User: The target is dephospho-CoA kinase from Bacillota: MRIPVIGLTGQTGAGKSTVAGMLKQRGYCVIDADAVARSVMAPGSPVLDSLAEAFGRAVIKSDGSLDRAALAKAAFASREATLKLNAVTHPPIDREIRKRIRAAARQGAGAVVLDAAALLESPSAKRCDYIAVVCAQEQLRLERIVKRDGLTVEQARRRIGAQMPALEYLLAADIIILAGPPFDLEEQVNRLAAMIDAVAVKNERAQTPGDKENEDE

The starting minibinder is: RKVERKRRFTIDPNLSSDEIYEKILEEIEKIRKKNASDLLVQKPRPSPDDEDGFKKNELEALIIYDKDED

Folding the sequences together gives this model.
Amino acid sequence: MRIPVIGLTGQTGAGKSTVAGMLKQRGYCVIDADAVARSVMAPGSPVLDSLAEAFGRAVIKSDGSLDRAALAKAAFASREATLKLNAVTHPPIDREIRKRIRAAARQGAGAVVLDAAALLESPSAKRCDYIAVVCAQEQLRLERIVKRDGLTVEQARRRIGAQMPALEYLLAADIIILAGPPFDLEEQVNRLAAMIDAVAVKNERAQTPGDKENEDE
Amino acid sequence: RKVERKRRFTIDPNLSSDEIYEKILEEIEKIRKKNASDLLVQKPRPSPDDEDGFKKNELEALIIYDKDED
């Protein structure tokens, strides 16, 4: 049985991790896509052998771990190199994400939240049935980044400026989570949770025609 | 029962991130009802009867409130 996938992403510093934590605390299945990516490229992974074959042994440190700086330099040298990086890394990451989604379905989950910081800038967006975007005022995001990461205001502004434009995030979203004043984040998350539940119920009815899943709402 | 109020609006692509946030706030206030339980902005969904669909850079503000609490 295929269960719905809700992508969770957001403007840097807007509060995506807080939203993800609130969903986890309520018992929703949340897959941390960034953690998955790190795990498939851990020392000893066959993906590292494939990266070395594609980009040279210099991308692997002497201790067997990935040299991220060397890989970035090689992979972003051209569009062709970037496409090669994606060709090597996307299939094993996608395979692991699908494996975790299947595991969640076997354990009775009605939907999965795919938590990814760079979701809209990656092909993972295509795997999402719905996309939720967390946003907040720039000044609030700056303050959160400075406090969280120990950066100067100028460094935080550069990080914000490196992200895709705000309007592109908002237009990609099916659901926008307003994580700044005057909105109550818990109420925003309540609405997201209700939408996840409704999506799960709709999918279950599509898988078992004729069954009444719930009484009138 | 939950009842929805909706308002479509267009975002000027030249607005800054904070100007967009303030525009969203402004549009939500136009439909806000006292005692509304949820306030959400979402991408408009095309309907089968809306042949023109939504305009470029268009969003839809949504509030949900309990009408049957009357």
């Amino acid at each position: 049985m295929r269960i719905p996938v809700i992508g969770l992403t957001g403007q840097t510093g807007a509060g995506k991790s807080t939203v993800a934590g609130m969903l986890k605390q309520r018992g929703y299945c949340v897959i941390d896509a960034d953690a998955v990516a790190r795990s498939v490229m851990a020392p000893g992974s066959p993906v590292l052998d494939s990266l070395a074959e594609a980009f040279g042994r210099a991308v692997i440190k002497s201790d067997g771990s990935l040299d991220r700086a060397a890989l970035a330099k090689a992979a972003f040298a051209s569009r062709e190199a970037t496409l090669k990086l994606n060709a090597v890394t996307h299939p094993p990451i996608d395979r692991e994400i699908r494996k975790r989604i299947r595991a969640a379905a076997r354990q009775g989950a009605g939907a999965v939240v795919l938590d990814a910081a760079a979701l809209l800038e990656s092909p993972s967006a295509k795997r999402c049935d719905y996309i939720a975007v967390v946003c907040a005022q720039e000044q609030l995001r700056l303050e959160r980044i400075v406090k969280r990461d120990g950066l100067t205001v100028e460094q935080a502004r550069r990080r914000i400026g490196a992200q895709m434009p705000a309007l592109e995030y908002l237009l990609a979203a099916d659901i926008i989570i307003l994580a700044g004043p005057p909105f109550d984040l818990e109420e925003q998350v309540n609405r997201l949770a209700a939408m996840i539940d409704a999506v799960a119920v709709k999918n279950e009815r599509a898988q078992t025609p004729g069954d009444k899943e719930n009484e009138d709402e | 029962r939950k009842v929805e109020r909706k308002r479509r609006f267009t975002i000027d692509p030249n607005l800054s991130s904070d100007e967009i946030y303030e525009k969203i706030l402004e549009e939500i206030e136009k439909i806000r009802k006292k005692n509304a339980s949820d306030l959400l902005v979402q991408k408009p969904r095309p309907s089968p009867d809306d042949e023109d669909g939504f305009k470029k850079n268009e969003l839809e503000a949504l509030i949900i409130y309990d009408k049957d609490e009357d």

All structures, and all gains or losses in binding, are computed rather than measured.

Binder residue I20, in the helix, rests against target L167 and L170. Is I20V predicted to outperform the starting design?

Model: No, it is predicted to underperform, so the starting design remains the template. Valine keeps target L170 but loses L167, probably because it is one carbon shorter.

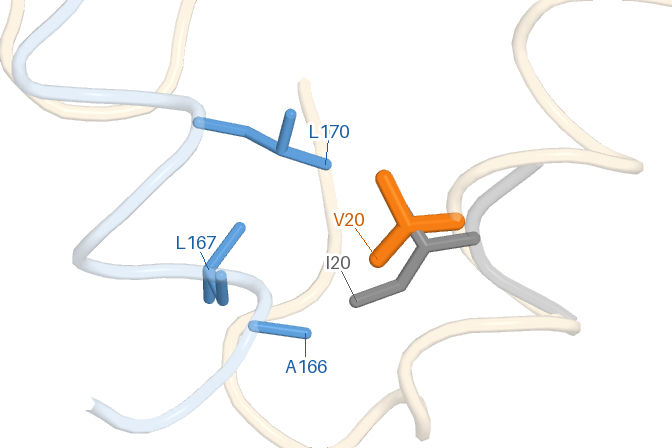
I20V beside target L167 and L170, with the old side chain gray, the new one orange and target residues blue. Here and below, any dashes link polar atoms that lie close in one sampled model; the text goes by what most predictions agree on, which may be fewer bonds.

User: Binder R32 has no stable contact, while loop residue K43 touches target A173 and forms a salt bridge with D174. Is R32K/K43V expected to strengthen binding?

Model: Yes, a gain is predicted, and this mutant becomes the template. K32 makes no lasting contact either. V43 gives up the salt bridge but lies against target L171 and A173 and forms a backbone hydrogen bond with D174. Valine favors extended backbones, which may help that pairing, though neither swap is tested alone.

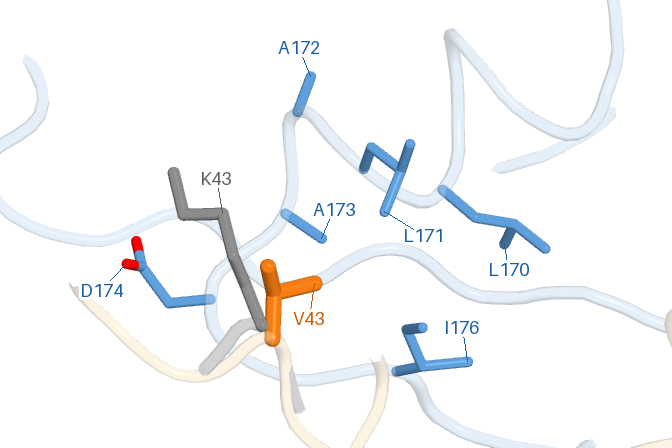
K43V beside target L171, A173 and D174.

User: In a binder loop, D38 pairs with target R191 and bonds through its backbone to the like-charged E187, while L39 contacts target F183 and Q188. Does D38N/L39V show enhanced predicted affinity?

Model: No, predicted affinity is greatly diminished. N38 makes backbone bonds to target E187 and R191 without the salt bridge, and V39 no longer reaches F183. Either loss could contribute.

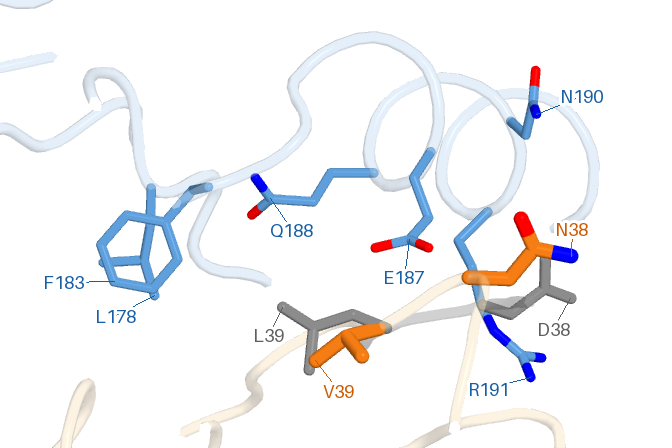
D38N/L39V beside target F183, E187, Q188 and R191.

User: The binder's helical Y21 nestles among target C135, A136, Q137, L178, G180 and F183, and its strand residue V41 pairs backbones with target I176. Could Y21G/V41S weaken the modelled interaction?

Model: Yes, it is predicted to weaken sharply, and no reliable bound structure emerges. Glycine removes the ring and serine sheds nonpolar surface, plausibly undermining both sites.

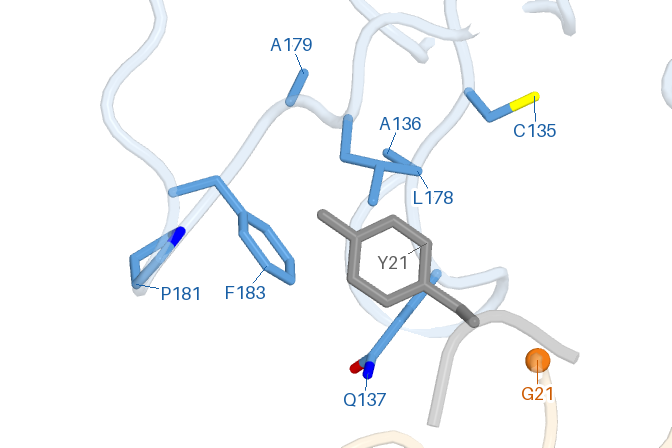
Y21G beside target C135, A136, Q137, L178 and F183.

User: Is D38N alone, neutralizing the partner of target R191, an upgrade?

Model: No, it is a large predicted downgrade, and the binder cannot be placed with confidence. This template may depend on that salt bridge.

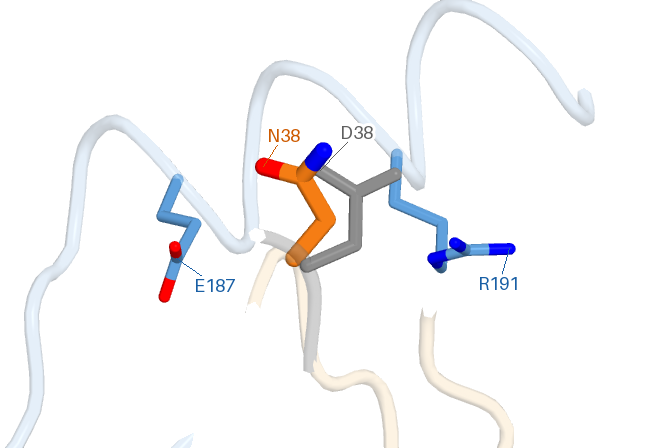
D38N beside target E187 and R191.

User: Binder V41 holds target I176, while Q42 only grazes target D174 and I175. Does V41Y/Q42Y outperform the template?

Model: No, it is computed to underperform. Both tyrosines merely brush the target, the backbone bond to I176 disappears, and binder L39 loses its packing. The rings may be too bulky for close strand pairing.

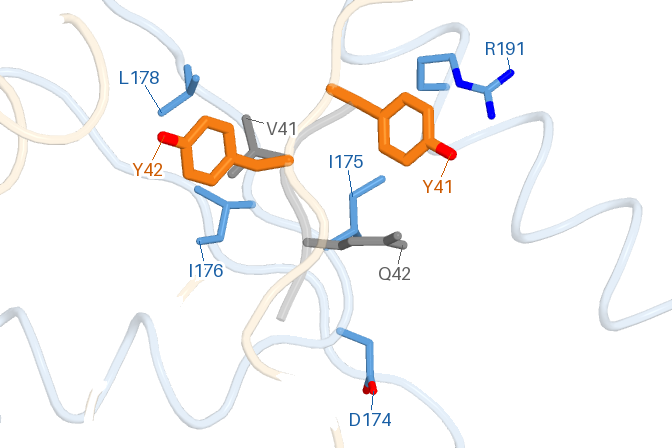
V41Y/Q42Y beside target I175, I176 and R191.

User: Y21S/D38L replaces the ring against target L178 and the charge facing target R191. Is it expected to strengthen binding?

Model: No, predicted binding is far weaker, with no trustworthy pose to inspect. Losing aromatic packing and a salt bridge together is a plausible cause.

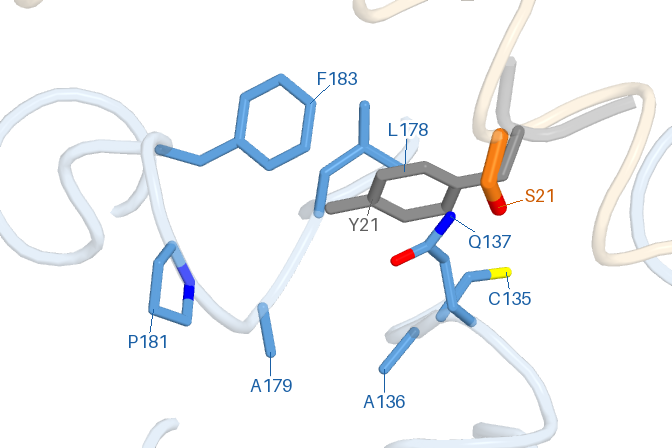
Y21S beside target C135, Q137, L178 and F183.

User: Binder loop residue P13 skims target L167, and D38 still pairs with target R191. Does P13L/D38N enhance predicted affinity?

Model: Yes, predicted affinity rises, and both swaps enter the template. L13 settles on target L171, N38 bonds through its backbone to target E187 and R191, and binder E4 takes up a salt bridge with R191. Since D38N alone fares badly, P13L makes the difference here, perhaps by adding a hydrophobic anchor.

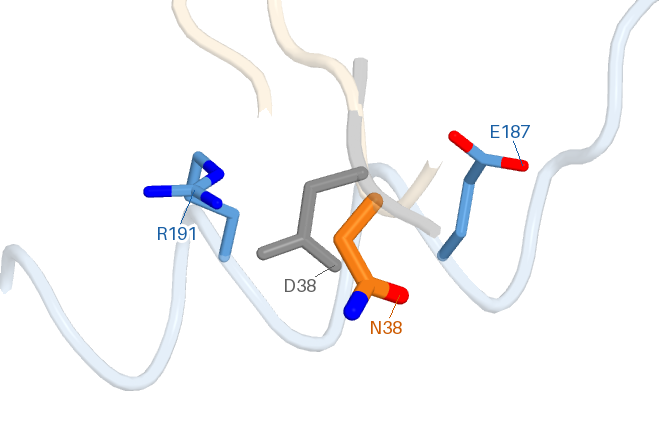
D38N, from P13L/D38N, beside target E187 and R191.

User: Binder V41 and V43 both lean on target I176. Could V41L/V43S weaken the modelled interaction?

Model: Yes, a large loss is predicted. Both backbone bonds survive, L41 adds target L178, and S43 hydrogen-bonds to target A173, but binder L13, D18 and I20 lose packing. The larger leucine may shift the binder, or serine may leave I176 poorly covered.

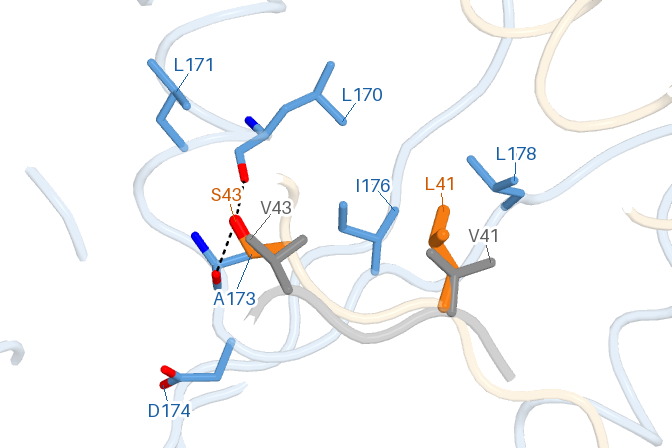
V41L/V43S beside target A173, D174, I176 and L178.

User: In the binder helix, D18 touches target Q137 and hydrogen-bonds to the backbone of E138. Is D18E an upgrade?

Model: No, it is a predicted downgrade. E18 loses that bond and scarcely meets target Q137. The charge is unchanged, so the extra length probably spoils the fit.

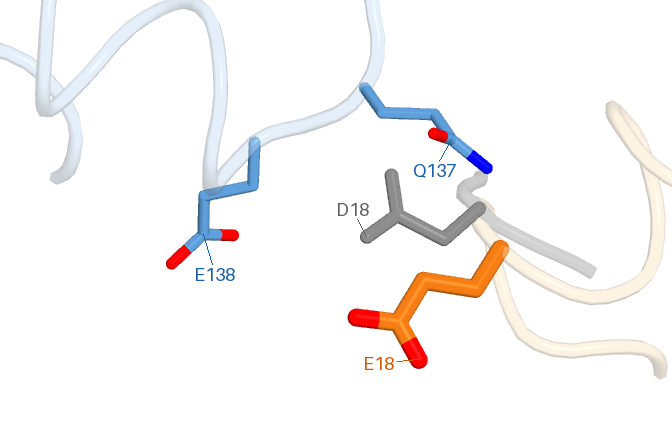
D18E beside target Q137 and E138.

User: Binder Y21 now contacts target C135, A136, Q137, L170 and L178. Does Y21N outperform the template?

Model: No, it falls far behind in the predictions, with no dependable placement. Asparagine is probably too small and polar to fill this site.

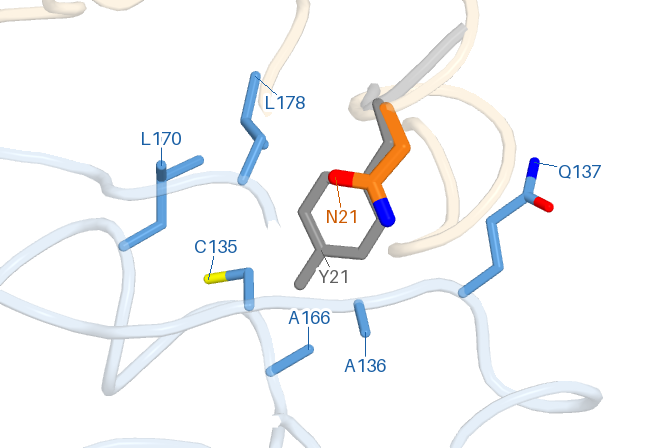
Y21N beside target C135, Q137, L170 and L178.

User: D18Y/V41Y changes the residues bonded to target E138 and I176. Is stronger binding expected?

Model: No, much weaker binding is expected, and the bound arrangement is uncertain. Both positions may lack room for a ring, though their effects cannot be separated.

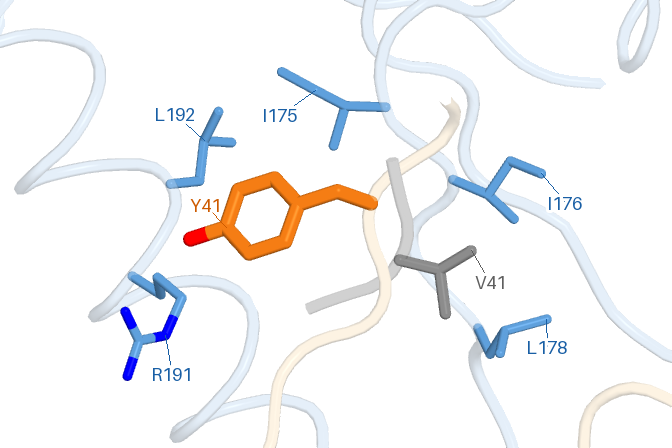
V41Y, laid onto the template's pose, beside target I175, I176 and L178.

User: The binder's helical L25 covers target P182 and F183, and its loop residue R45 forms a salt bridge with target D174. Does L25E/R45E enhance computed affinity?

Model: No, computed affinity drops steeply. E25 keeps both neighbors, but E45 has no stable contact. Repulsion from target D174, or the cost of a charge against a nonpolar patch, could be responsible.

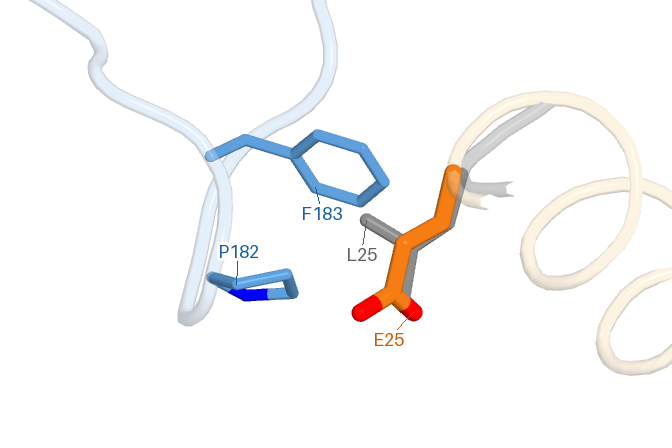
L25E beside target P182 and F183.

User: Binder Y21 sits between target C135 and L178, while strand residue L59 hardly reaches target L170. Could Y21W/L59Y weaken predicted binding?

Model: Yes, it is predicted to weaken greatly. W21 occupies much the same site and Y59 meets target L171, but binder D18 loses target Q137 and E138. The added bulk may displace the helix.

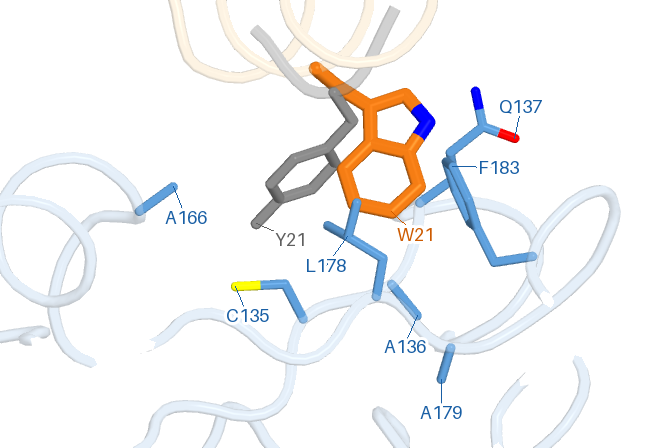
Y21W beside target C135, Q137, L178 and F183.

User: E22, on the binder helix, only brushes target Q137. Is E22W an upgrade?

Model: No, it is modelled as a downgrade. Tryptophan gains no real contact, while binder L13 slips from target L171 to L167 and binder Y21 loses target L170. The local contacts do not explain these shifts.

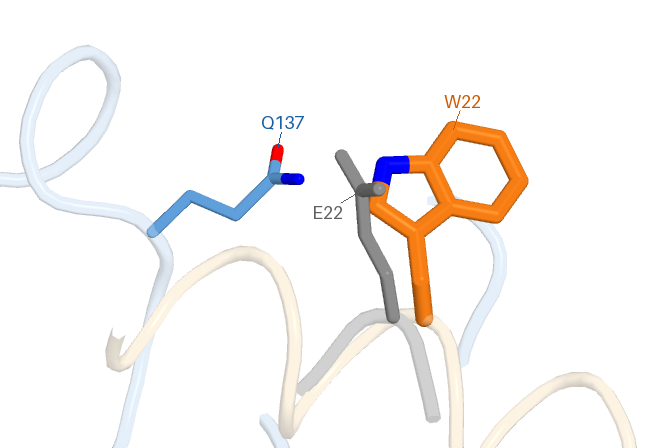
E22W beside target Q137.

User: L25N replaces the leucine against target P182 and F183. Does it outperform the template?

Model: Yes, it is predicted to, and it becomes the template. N25 keeps both contacts, and binder V43 adds packing against target D174. The contacts offer no clear reason why asparagine helps.

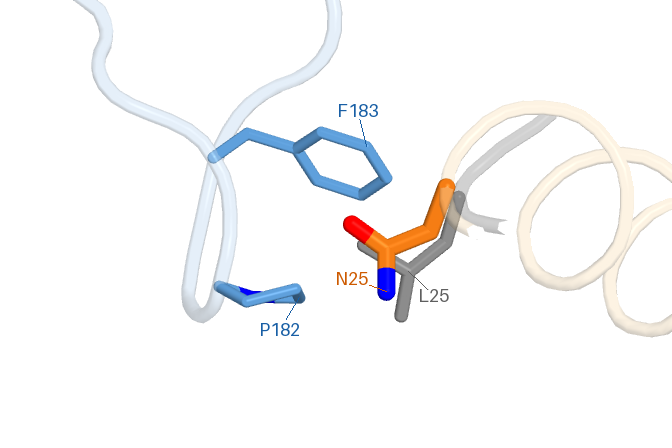
L25N beside target P182 and F183.

User: Y21F removes the hydroxyl from the ring contacting target C135, A136, Q137, L170 and L178. Is it expected to strengthen binding?

Model: No, predicted binding weakens. F21 keeps all those contacts except L170, suggesting that the hydroxyl helps seat the ring.

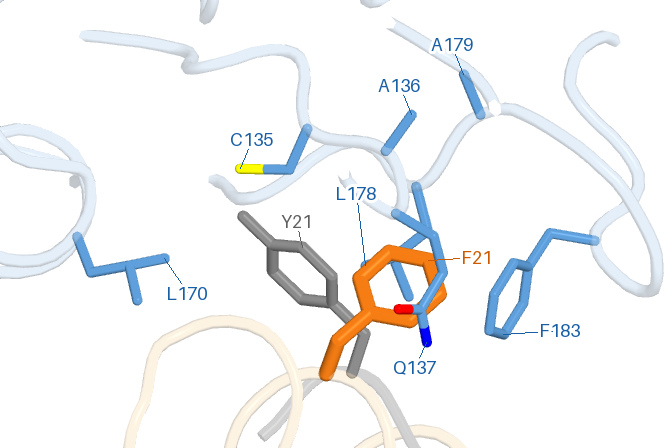
Y21F beside target C135, Q137, L170 and L178.

User: Binder strand residue I64 lies against target R191. Does I64V enhance predicted affinity?

Model: No, predicted affinity is comparable, so the template keeps I64. V64 still touches target R191 and adds a backbone bond to it, so the extra carbon seems dispensable.

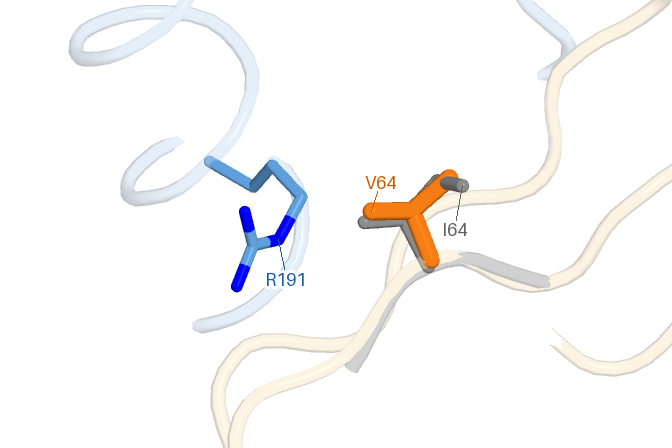
I64V beside target R191.

User: Which design comes out best, and what does this target want?

Model: The best carries P13L/L25N/R32K/D38N/K43V and is predicted to bind far better than the start, with a confidently modelled interface: RKVERKRRFTIDLNLSSDEIYEKINEEIEKIKKKNASNLLVQVPRPSPDDEDGFKKNELEALIIYDKDED

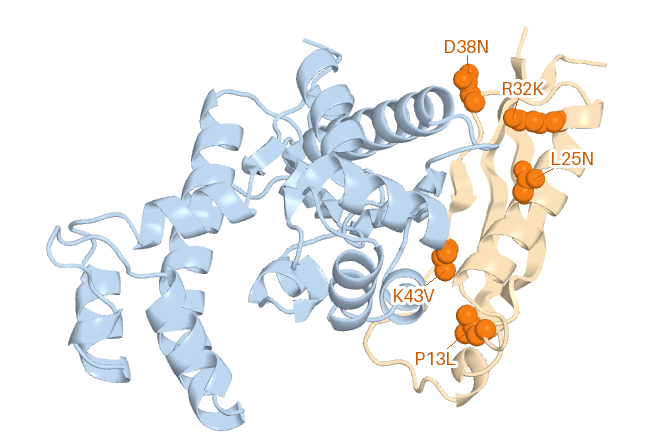
The final complex, with the target pale blue, the binder pale orange and side chains that differ from the start as orange spheres.

On the binder helix, the predictions favor tyrosine at 21 against target C135 to Q137, L170 and L178, a short aspartate at 18 for the backbone of target E138, and isoleucine at 20 against target L170. Neutral asparagine suits 25, beside target P182 and F183. Binder I24 and I28 add nonpolar packing, though neither is varied.

Along the target's exposed strand, they favor compact valines at binder 41 and 43, pairing with target I176 and D174, with binder L40 packing alongside. Leucine at binder 13 covers target L171. Around the edge, binder E4 and D66 pair with target R191, binder K32 pairs with target E187, and binder R45 bonds to the target backbone.

The predictions argue against replacing binder Y21, lengthening D18, shortening I20, placing tryptophan at 22, or neutralizing D38 without P13L. On the less direct evidence of paired swaps, they also discourage bulk at 41 and negative charge at 25 or 45.